Interviewer: The target is a MoaF-like domain-containing protein from Pseudomonadota, and the binder is an 83-residue minibinder.

Target sequence: MNTAPALPLFAGRRFRVSYDGLAADNVYSADGRHVQYAILSGAYAGAQGEAACEWQQISEGVYALSWQEADGATVVHVDDFVGGRSLAWFTATDGSFHRMQGPLAAL

Starting binder sequence: SERERLEAELARTKRALEGTRKQFEMSLVGVERILAEKKADGASEAALNEFLDAAGINQARLIRTIASLEEKIARLKRQLAAL

Predicted structure:
């Protein structure tokens, strides 16, 4: 007997990630399929946007999330919503590659 | 074909332009909102200026990207017209 997939833990919620040199707020839609992001500090301060996000639960409270930004840059996260840590990989349109990590906090 | 290749590249470039323009428009609103939040949280004048300086640099990057995409579109259209 199958039911609709359970919503991801982050659905309908807001979070702040704090990496070295970059803080951002991510707001997830009620179904978890969209993110609105706003950059609070660092070289991209003031940037915001929205994207369709894909996710997969890796373990209890831990998700892989990914999205493509409007300019073509790619973002991948491994987020531990229970333990409060985020790993992120960002590939800019010029091919530069950034690995970031830091606290993940519910807002 | 060459035409198919150029048409695909043109379509991709137009989508990137539309998306980058949207990012710029959202940044204008976002900077004002984030600034207001920082002020409400008691951020120092120095912290507010640091945020505004970084935001201005990012907005200038978006403007340059838009101009570059517009130039690429014009070039692709010329190449297609020459086939």
């Amino acid at each position: 007997m199958n039911t609709a997939p359970a919503l991801p833990l982050f659905a309908g919620r807001r979070f702040r990630v704090s990496y070295d040199g970059l803080a951002a707020d991510n707001v997830y839609s009620a179904d978890g399929r969209h993110v609105q992001y706003a950059i609070l500090s660092g070289a991209y301060a003031g940037a915001q946007g929205e994207a369709a996000c894909e996710w997969q639960q890796i373990s209890e409270g831990v998700y892989a999330l990914s999205w493509q930004e409007a300019d073509g840059a790619t973002v991948v996260h491994v987020d531990d919503f229970v333990g409060g840590r985020s790993l992120a990989w960002f590939t800019a349109t010029d091919g530069s590659f950034h690995r970031m990590q830091g606290p993940l906090a519910a807002l | 074909s060459e035409r198919e290749r150029l048409e695909a590249e043109l379509a991709r470039t137009k989508r990137a332009l539309e998306g980058t323009r949207k990012q710029f428009e959202m940044s204008l609103v976002g900077v004002e909102r984030i600034l207001a939040e920082k002020k409400a949280d008691g951020a120092s004048e120095a912290a507010l200026n640091e945020f505004l300086d970084a935001a201005g640099i990012n907005q200038a990057r978006l403007i340059r990207t838009i101009a570059s995409l517009e130039e690429k579109i014009a070039r692709l259209k010329r190449q297609l017209a020459a086939l």

Where do they meet?

Designer: The site covers the target's Tyr37 to Gly49, two strand segments and the loop between them, along with Glu69, Ala70 and Asp71. The binder faces it with helices 1 and 2. All structures and mutation effects here are computed rather than measured.

Interviewer: In the first round, does the binder mutation Ala16→Val raise, lower or preserve binding?

Designer: It raises predicted binding greatly, and the variant becomes the parent sequence, the one that further mutations build on. On helix 1, Ala16 only grazes the target's Ala70, and valine likewise just brushes Asp71 and Thr93. Elsewhere, binder Gln23 now packs and hydrogen-bonds with target Asp71, and binder Ala55 settles against target Ala45. The larger side chain may help by adjusting how the binder sits.

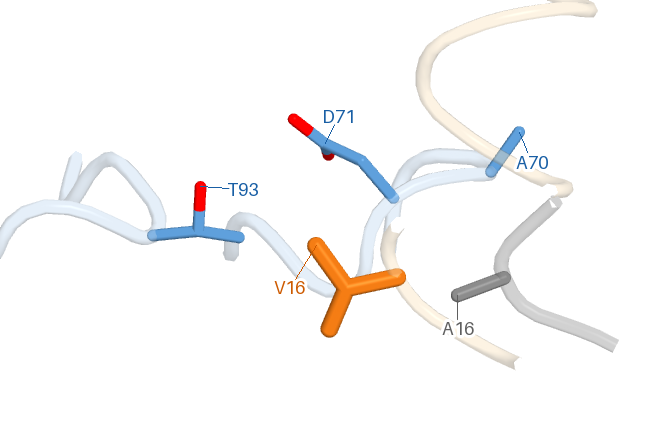
Ala16→Val, with the old side chain gray, the new one orange, and target residues Ala70, Asp71 and Thr93 blue. In every panel, a dashed line is a polar contact in that particular model; the discussion ignores those that don't recur across predictions.

Interviewer: If Arg61→Tyr were the only difference from the parent sequence, would binding remain the same?

Designer: No, it is predicted to fall sharply. Arg61, on helix 2, lies against the target's Tyr44, and with tyrosine the binder has no reliable placement. A rigid ring may be unable to follow that surface as a long, flexible arginine can.

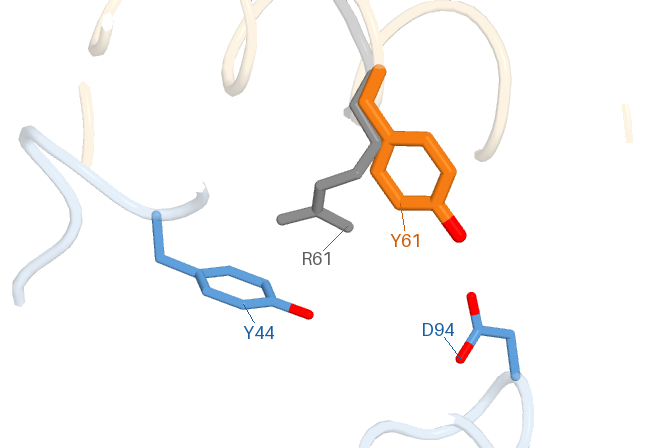
Arg61→Tyr laid onto the parent's pose, with target Tyr44 and Asp94.

Interviewer: Might Arg61→Phe be expected to bind more poorly?

Designer: Yes, much poorer binding is expected. Again, a pose with arginine against target Tyr44 gives way to an uncertain one. Since both rings fare badly, tyrosine's hydroxyl is unlikely to be the cause; arginine's shape or charge probably matters. Arg61 stays.

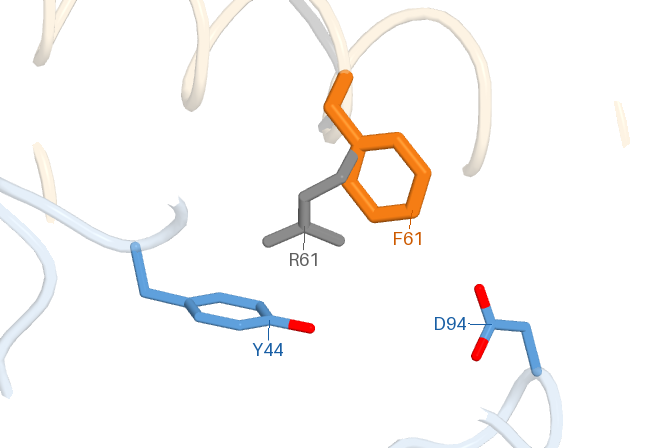
Arg61→Phe laid onto the parent's pose, with target Tyr44 and Asp94.

Interviewer: Is Lys38→Arg an upgrade?

Designer: No, a predicted downgrade, so lysine stays. At this helix 1 position, both positively charged side chains only skim the target's Leu40. Binder Gln23 gains a hydrogen bond to target Glu69, and binder Glu37 no longer sits near the like-charged target Asp25. Those changes look favorable, so the contacts don't explain the decline.

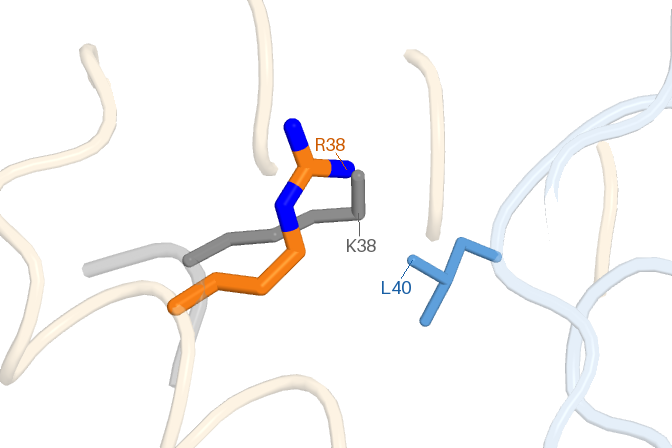
Lys38→Arg, with target Leu40.

Interviewer: Is the Met26→Asn variant a stronger or weaker binder than the parent sequence?

Designer: Stronger, by prediction, and it is carried forward. Met26, on helix 1, simply rests against the target's Gln48. Asparagine keeps that packing and adds hydrogen bonds, from its side chain to Gln48's backbone and from its own backbone to Gln48. A short amide seems well suited to the exposed backbone of a strand. Binder Lys22 also gains packing against target Ala70, and binder Gln23 a hydrogen bond to target Glu69.

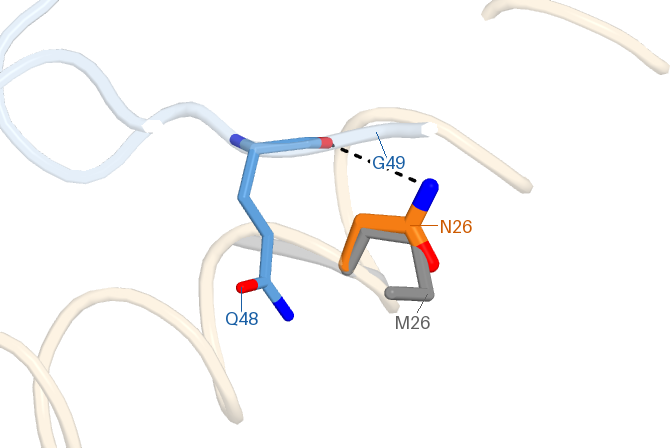
Met26→Asn, with target Gln48 and Gly49.

Interviewer: Does Gln23→Val raise, lower or preserve binding?

Designer: It preserves predicted binding, and the parent sequence stands. Gln23, on helix 1, hydrogen-bonds to the target's Glu69 and Asp71, whereas valine keeps only the packing against Asp71. Those bonds may bring little net benefit, as often happens when water can satisfy the same groups.

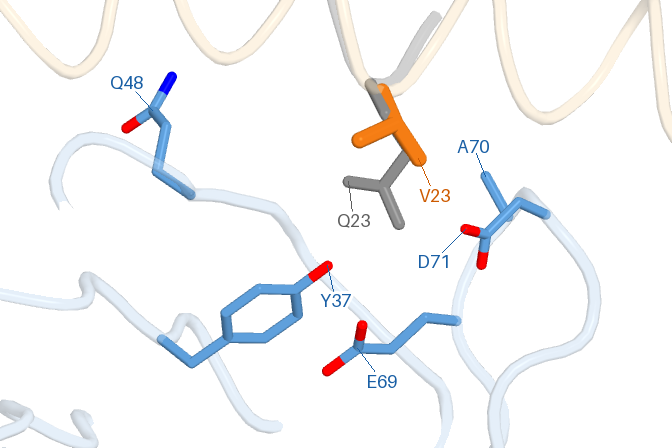
Gln23→Val, with target residues including Glu69, Ala70 and Asp71.

Interviewer: With Glu37→Ser as the only difference, would binding stay the same?

Designer: Yes, it is expected to stay about the same, so glutamate remains. Serine removes a negative charge on helix 1 near the target's Asp25 and makes no lasting contact itself. The repulsion is presumably mild, perhaps screened by solvent.

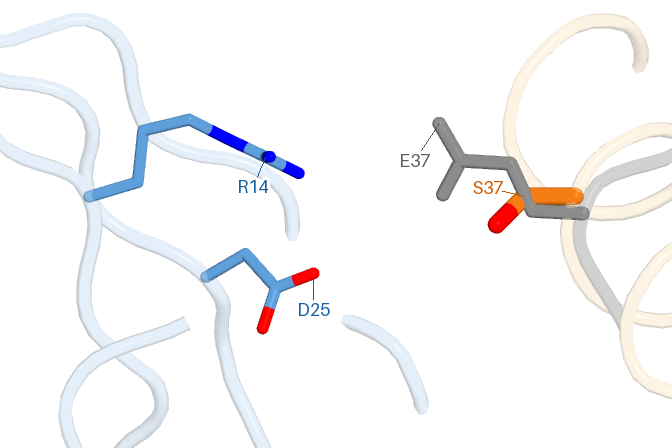
Glu37→Ser, with target Arg14 and Asp25.

Interviewer: Might the Asn58→Phe variant bind more poorly?

Designer: Yes, far poorer binding is expected. Asn58, on helix 2, nestles against the target's Ala43 and Tyr44. With phenylalanine the binder shifts, and the ring meets target Ala64 and Val76 instead. Binder Gln23 loses its hydrogen bond to target Glu69, and binder Asn26 and Lys38 lose theirs to the target backbone. The ring may not fit beside the loop.

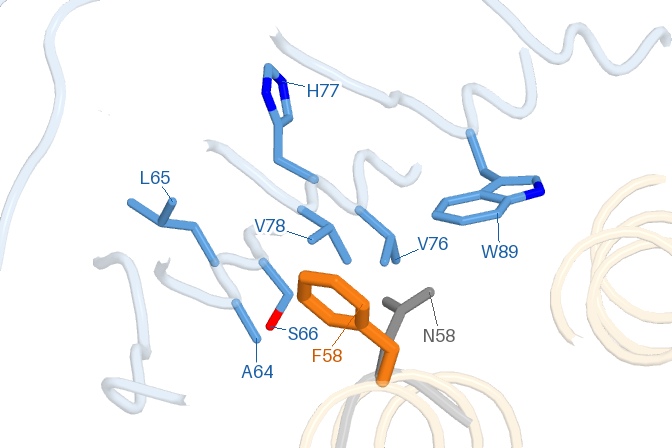
Asn58→Phe, with the parent laid onto the new pose and target residues including Ala64, Val76 and Trp89.

Interviewer: Is Phe51→Tyr an upgrade?

Designer: No, a large predicted downgrade. Phe51, on helix 2, covers the target's Leu40, Ala45 and Gly46, while the tyrosine variant cannot be placed with confidence. The only addition is a hydroxyl, which this largely nonpolar patch may have neither room nor a partner for.

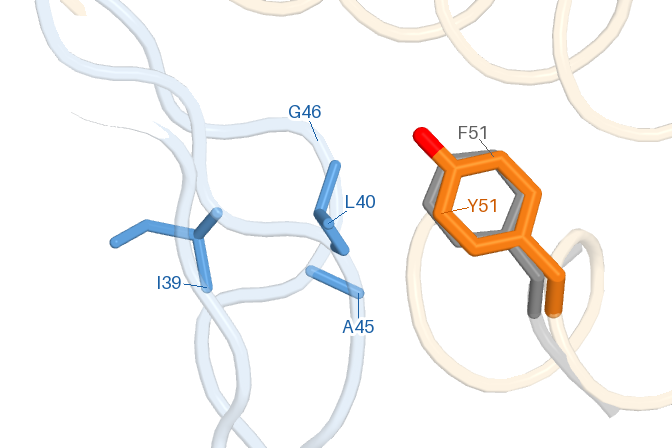
Phe51→Tyr, with target Ile39, Leu40, Ala45 and Gly46.

Interviewer: Does Asn58→Val make a stronger or weaker binder?

Designer: Much weaker, the prediction says. Asparagine's fit against target Ala43 and Tyr44 gives way to no dependable pose. Valine is small, so bulk alone cannot explain this position. Its branched shape, which helices tend to disfavor, or the missing amide could matter.

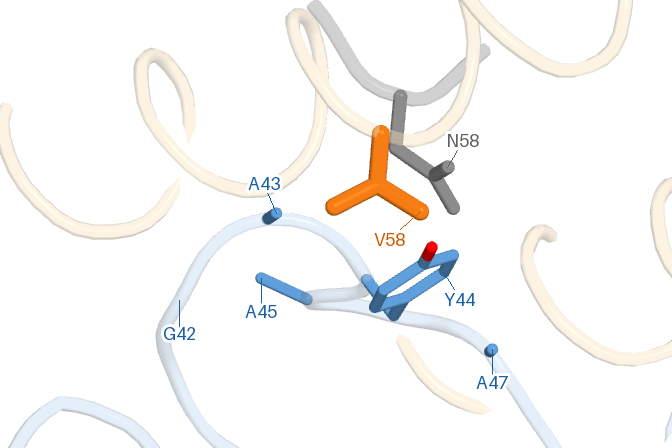
Asn58→Val laid onto the parent's pose, with target residues including Ala43, Tyr44 and Ala45.

Interviewer: Does Gly19→Leu raise binding, lower it or leave it alone?

Designer: It lowers predicted binding steeply. Gly19, on helix 1, lightly touches the target's Ala70 and Asp71. Leucine packs against Ala70, but binder Lys22 loses its own contact there, and the hydrogen bonds from binder Gln23 to target Glu69 and from binder Asn26 to the backbone of target Gln48 disappear. Leucine probably props the helix away, and glycine is kept.

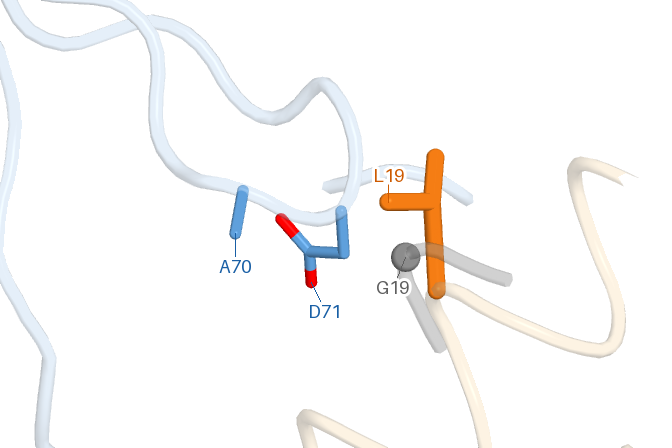
Gly19→Leu, with target Ala70 and Asp71.

Interviewer: If Ala54→Gly were the only change, would binding remain the same?

Designer: No, it is predicted to increase, and this becomes the parent sequence. Ala54, on helix 2, brushes the target's Gly42 and Ala45; glycine brushes Ala43 too. Binder Ile57 now packs against that Ala43, and binder Asn58 trades its packing there for a backbone-to-backbone hydrogen bond, although binder Ile34 loses contact with target Ala38. Glycine usually costs helix stability, but removing the methyl may let the loop settle closer.

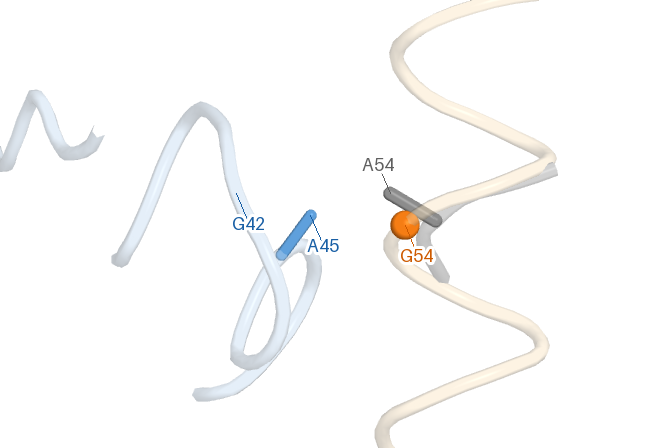
Ala54→Gly, with target Gly42 and Ala45.

Interviewer: Should we expect Phe51→Asn to bind more poorly?

Designer: Yes, far poorer binding is predicted. Where the ring lies across the target's Leu40, Ala45 and Gly46, asparagine hardly reaches Leu40, Ser41 and Ala45. Binder Lys38 loses its hydrogen bond to the backbone of target Leu40, and new packing of binder Thr20 against target Asp71 does not compensate. A small polar group seems a poor match for this patch.

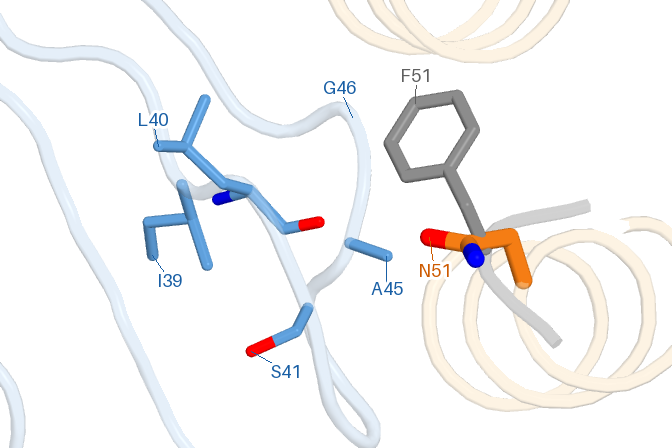
Phe51→Asn, with target residues including Leu40, Ser41, Ala45 and Gly46.

Interviewer: Is Ser27→Thr an upgrade?

Designer: No, more of a predicted sidegrade, so serine stays. On helix 1, Ser27 grazes the target's Gly46, while threonine, with its extra methyl, packs against Gly46 and Ala47. Binder Asn58 gains packing against target Ala43 and hydrogen bonds to the backbone of Tyr44 and Ala45, but binder Gln23 loses its bonds to target Glu69 and Asp71. The changes may cancel, or each may count for little.

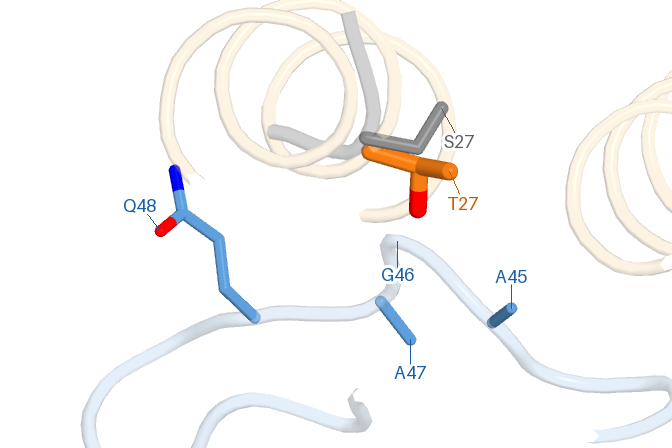
Ser27→Thr, with target Ala45, Gly46, Ala47 and Gln48.

Interviewer: Is the Gln23→Ala variant stronger or weaker than the parent sequence?

Designer: Neither; it is modelled as about on par, and glutamine stays. Alanine gives up the hydrogen bonds to target Glu69 and Asp71 and the packing against Ala70, yet still rests on Asp71. As with valine, this suggests the amide is dispensable.

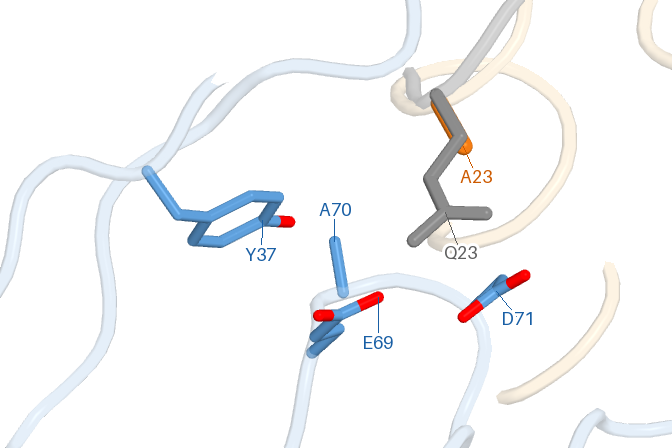
Gln23→Ala, with target Tyr37, Glu69, Ala70 and Asp71.

Interviewer: Does Asn26→Gln raise, lower or preserve binding?

Designer: It roughly preserves predicted binding, and asparagine is retained. The longer glutamine lacks asparagine's bond to the backbone of target Gln48 but still packs and hydrogen-bonds with that residue. Offering Gln48 an amide may matter more than the exact geometry.

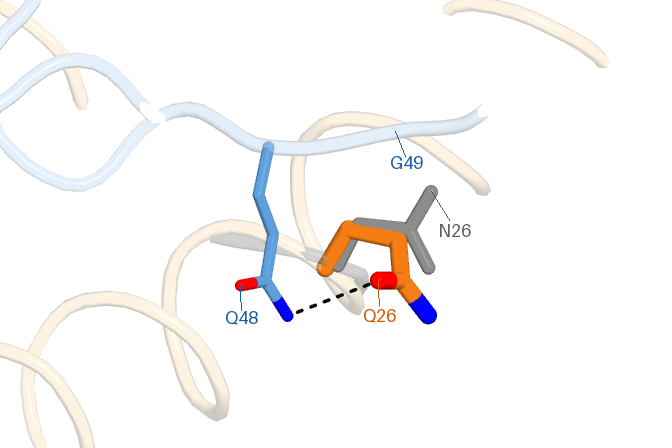
Asn26→Gln, with target Gln48 and Gly49.

Interviewer: Would binding remain the same with only Asn58→Arg changed?

Designer: No, a large decrease is predicted. Asn58 lies against the target's Tyr44 and bonds backbone to backbone with Ala43, whereas the arginine variant finds no convincing placement. Arginine has the same backbone groups, so the side chain is the likely cause. Taken with phenylalanine and valine, this points to a need for something both compact and polar.

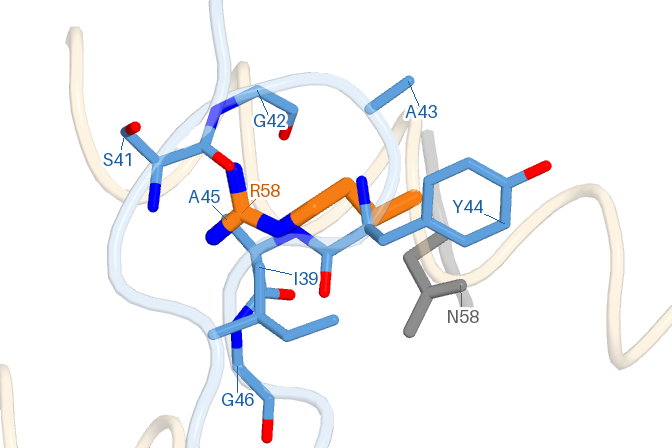
Asn58→Arg laid onto the parent's pose, with target residues including Ala43, Tyr44 and Ala45.

Interviewer: Might Phe51→Tyr bind more poorly on the present parent sequence, which carries Gly54?

Designer: Yes, much poorer binding is again expected. The binder shifts, and tyrosine holds no consistent contact in place of phenylalanine's with target Leu40, Ala45 and Gly46. Binder Gln23 loses its bond to target Asp71, and binder Ile34 its packing against target Gly46. Gly54 apparently does not make the hydroxyl acceptable.

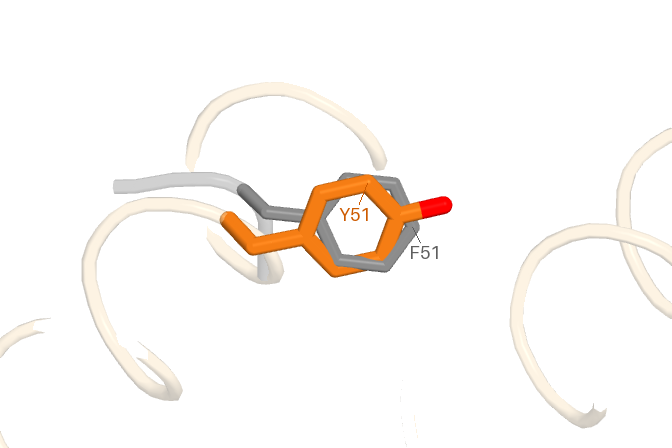
Phe51→Tyr, with the parent laid onto the new pose and no target residue near enough to draw.

Interviewer: Is Phe51→Leu an upgrade?

Designer: No, a predicted downgrade, though milder than tyrosine or asparagine. Leucine only skims target Leu40 and Ala45, where phenylalanine packs against both and Gly46. Binder Ile34 also loses its packing against target Gly46, and binder Lys38 its bond to the backbone of target Leu40. Being nonpolar seems to help, but leucine lacks the ring's broad face.

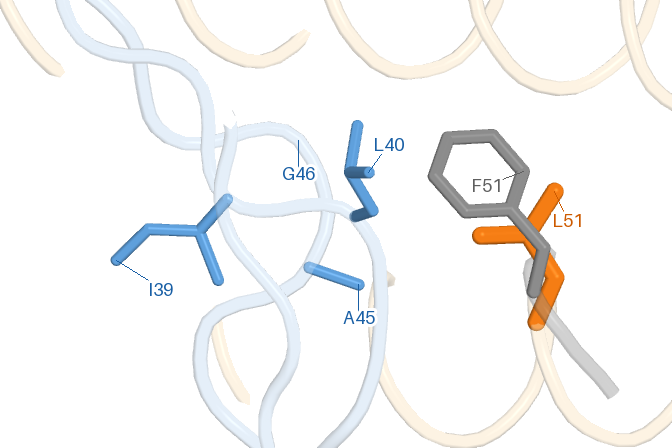
Phe51→Leu, with target Ile39, Leu40, Ala45 and Gly46.

Interviewer: Which design comes out best overall?

Designer: The one carrying Ala16→Val + Met26→Asn + Ala54→Gly. It is predicted to bind far better than the starting sequence, and its interface is modelled with confidence.

Final binder sequence: SERERLEAELARTKRVLEGTRKQFENSLVGVERILAEKKADGASEAALNEFLDGAGINQARLIRTIASLEEKIARLKRQLAAL

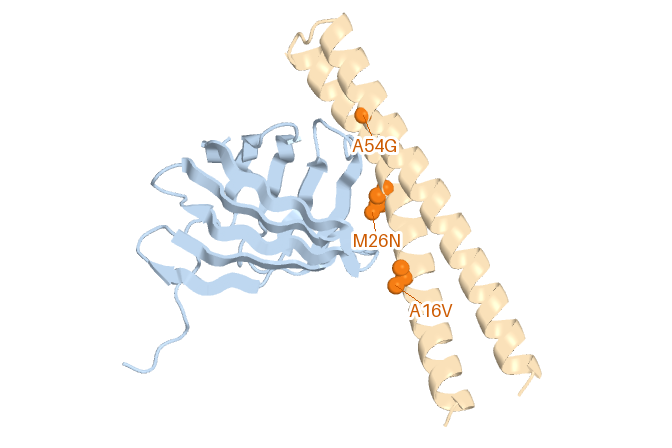
The whole final complex, with the target pale blue, the binder pale orange, and the side chains that differ from the start as orange spheres.

Interviewer: What does this target want from a binder?

Designer: On helix 2, the predictions favor Phe51 over the target's Leu40, Ala45 and Gly46, a compact, polar Asn58 beside target Ala43 and Tyr44, and a flexible, charged Arg61 against that same tyrosine. Every replacement tried at these positions lowers predicted binding. Glycine is favored where the binder comes close to target loops, over alanine at 54 and over leucine at 19.

On helix 1, they favor valine over alanine at 16, an amide at 26 for target Gln48, and lysine over arginine at 38. Binder positions 23, 27 and 37 tolerate the mutations tried, so a hydrogen bond or charge repulsion seen in a model need not count for much.

They argue against bulk at binder position 19, a hydroxyl or a smaller side chain at 51, nonpolar or long side chains at 58, and aromatic rings at 61.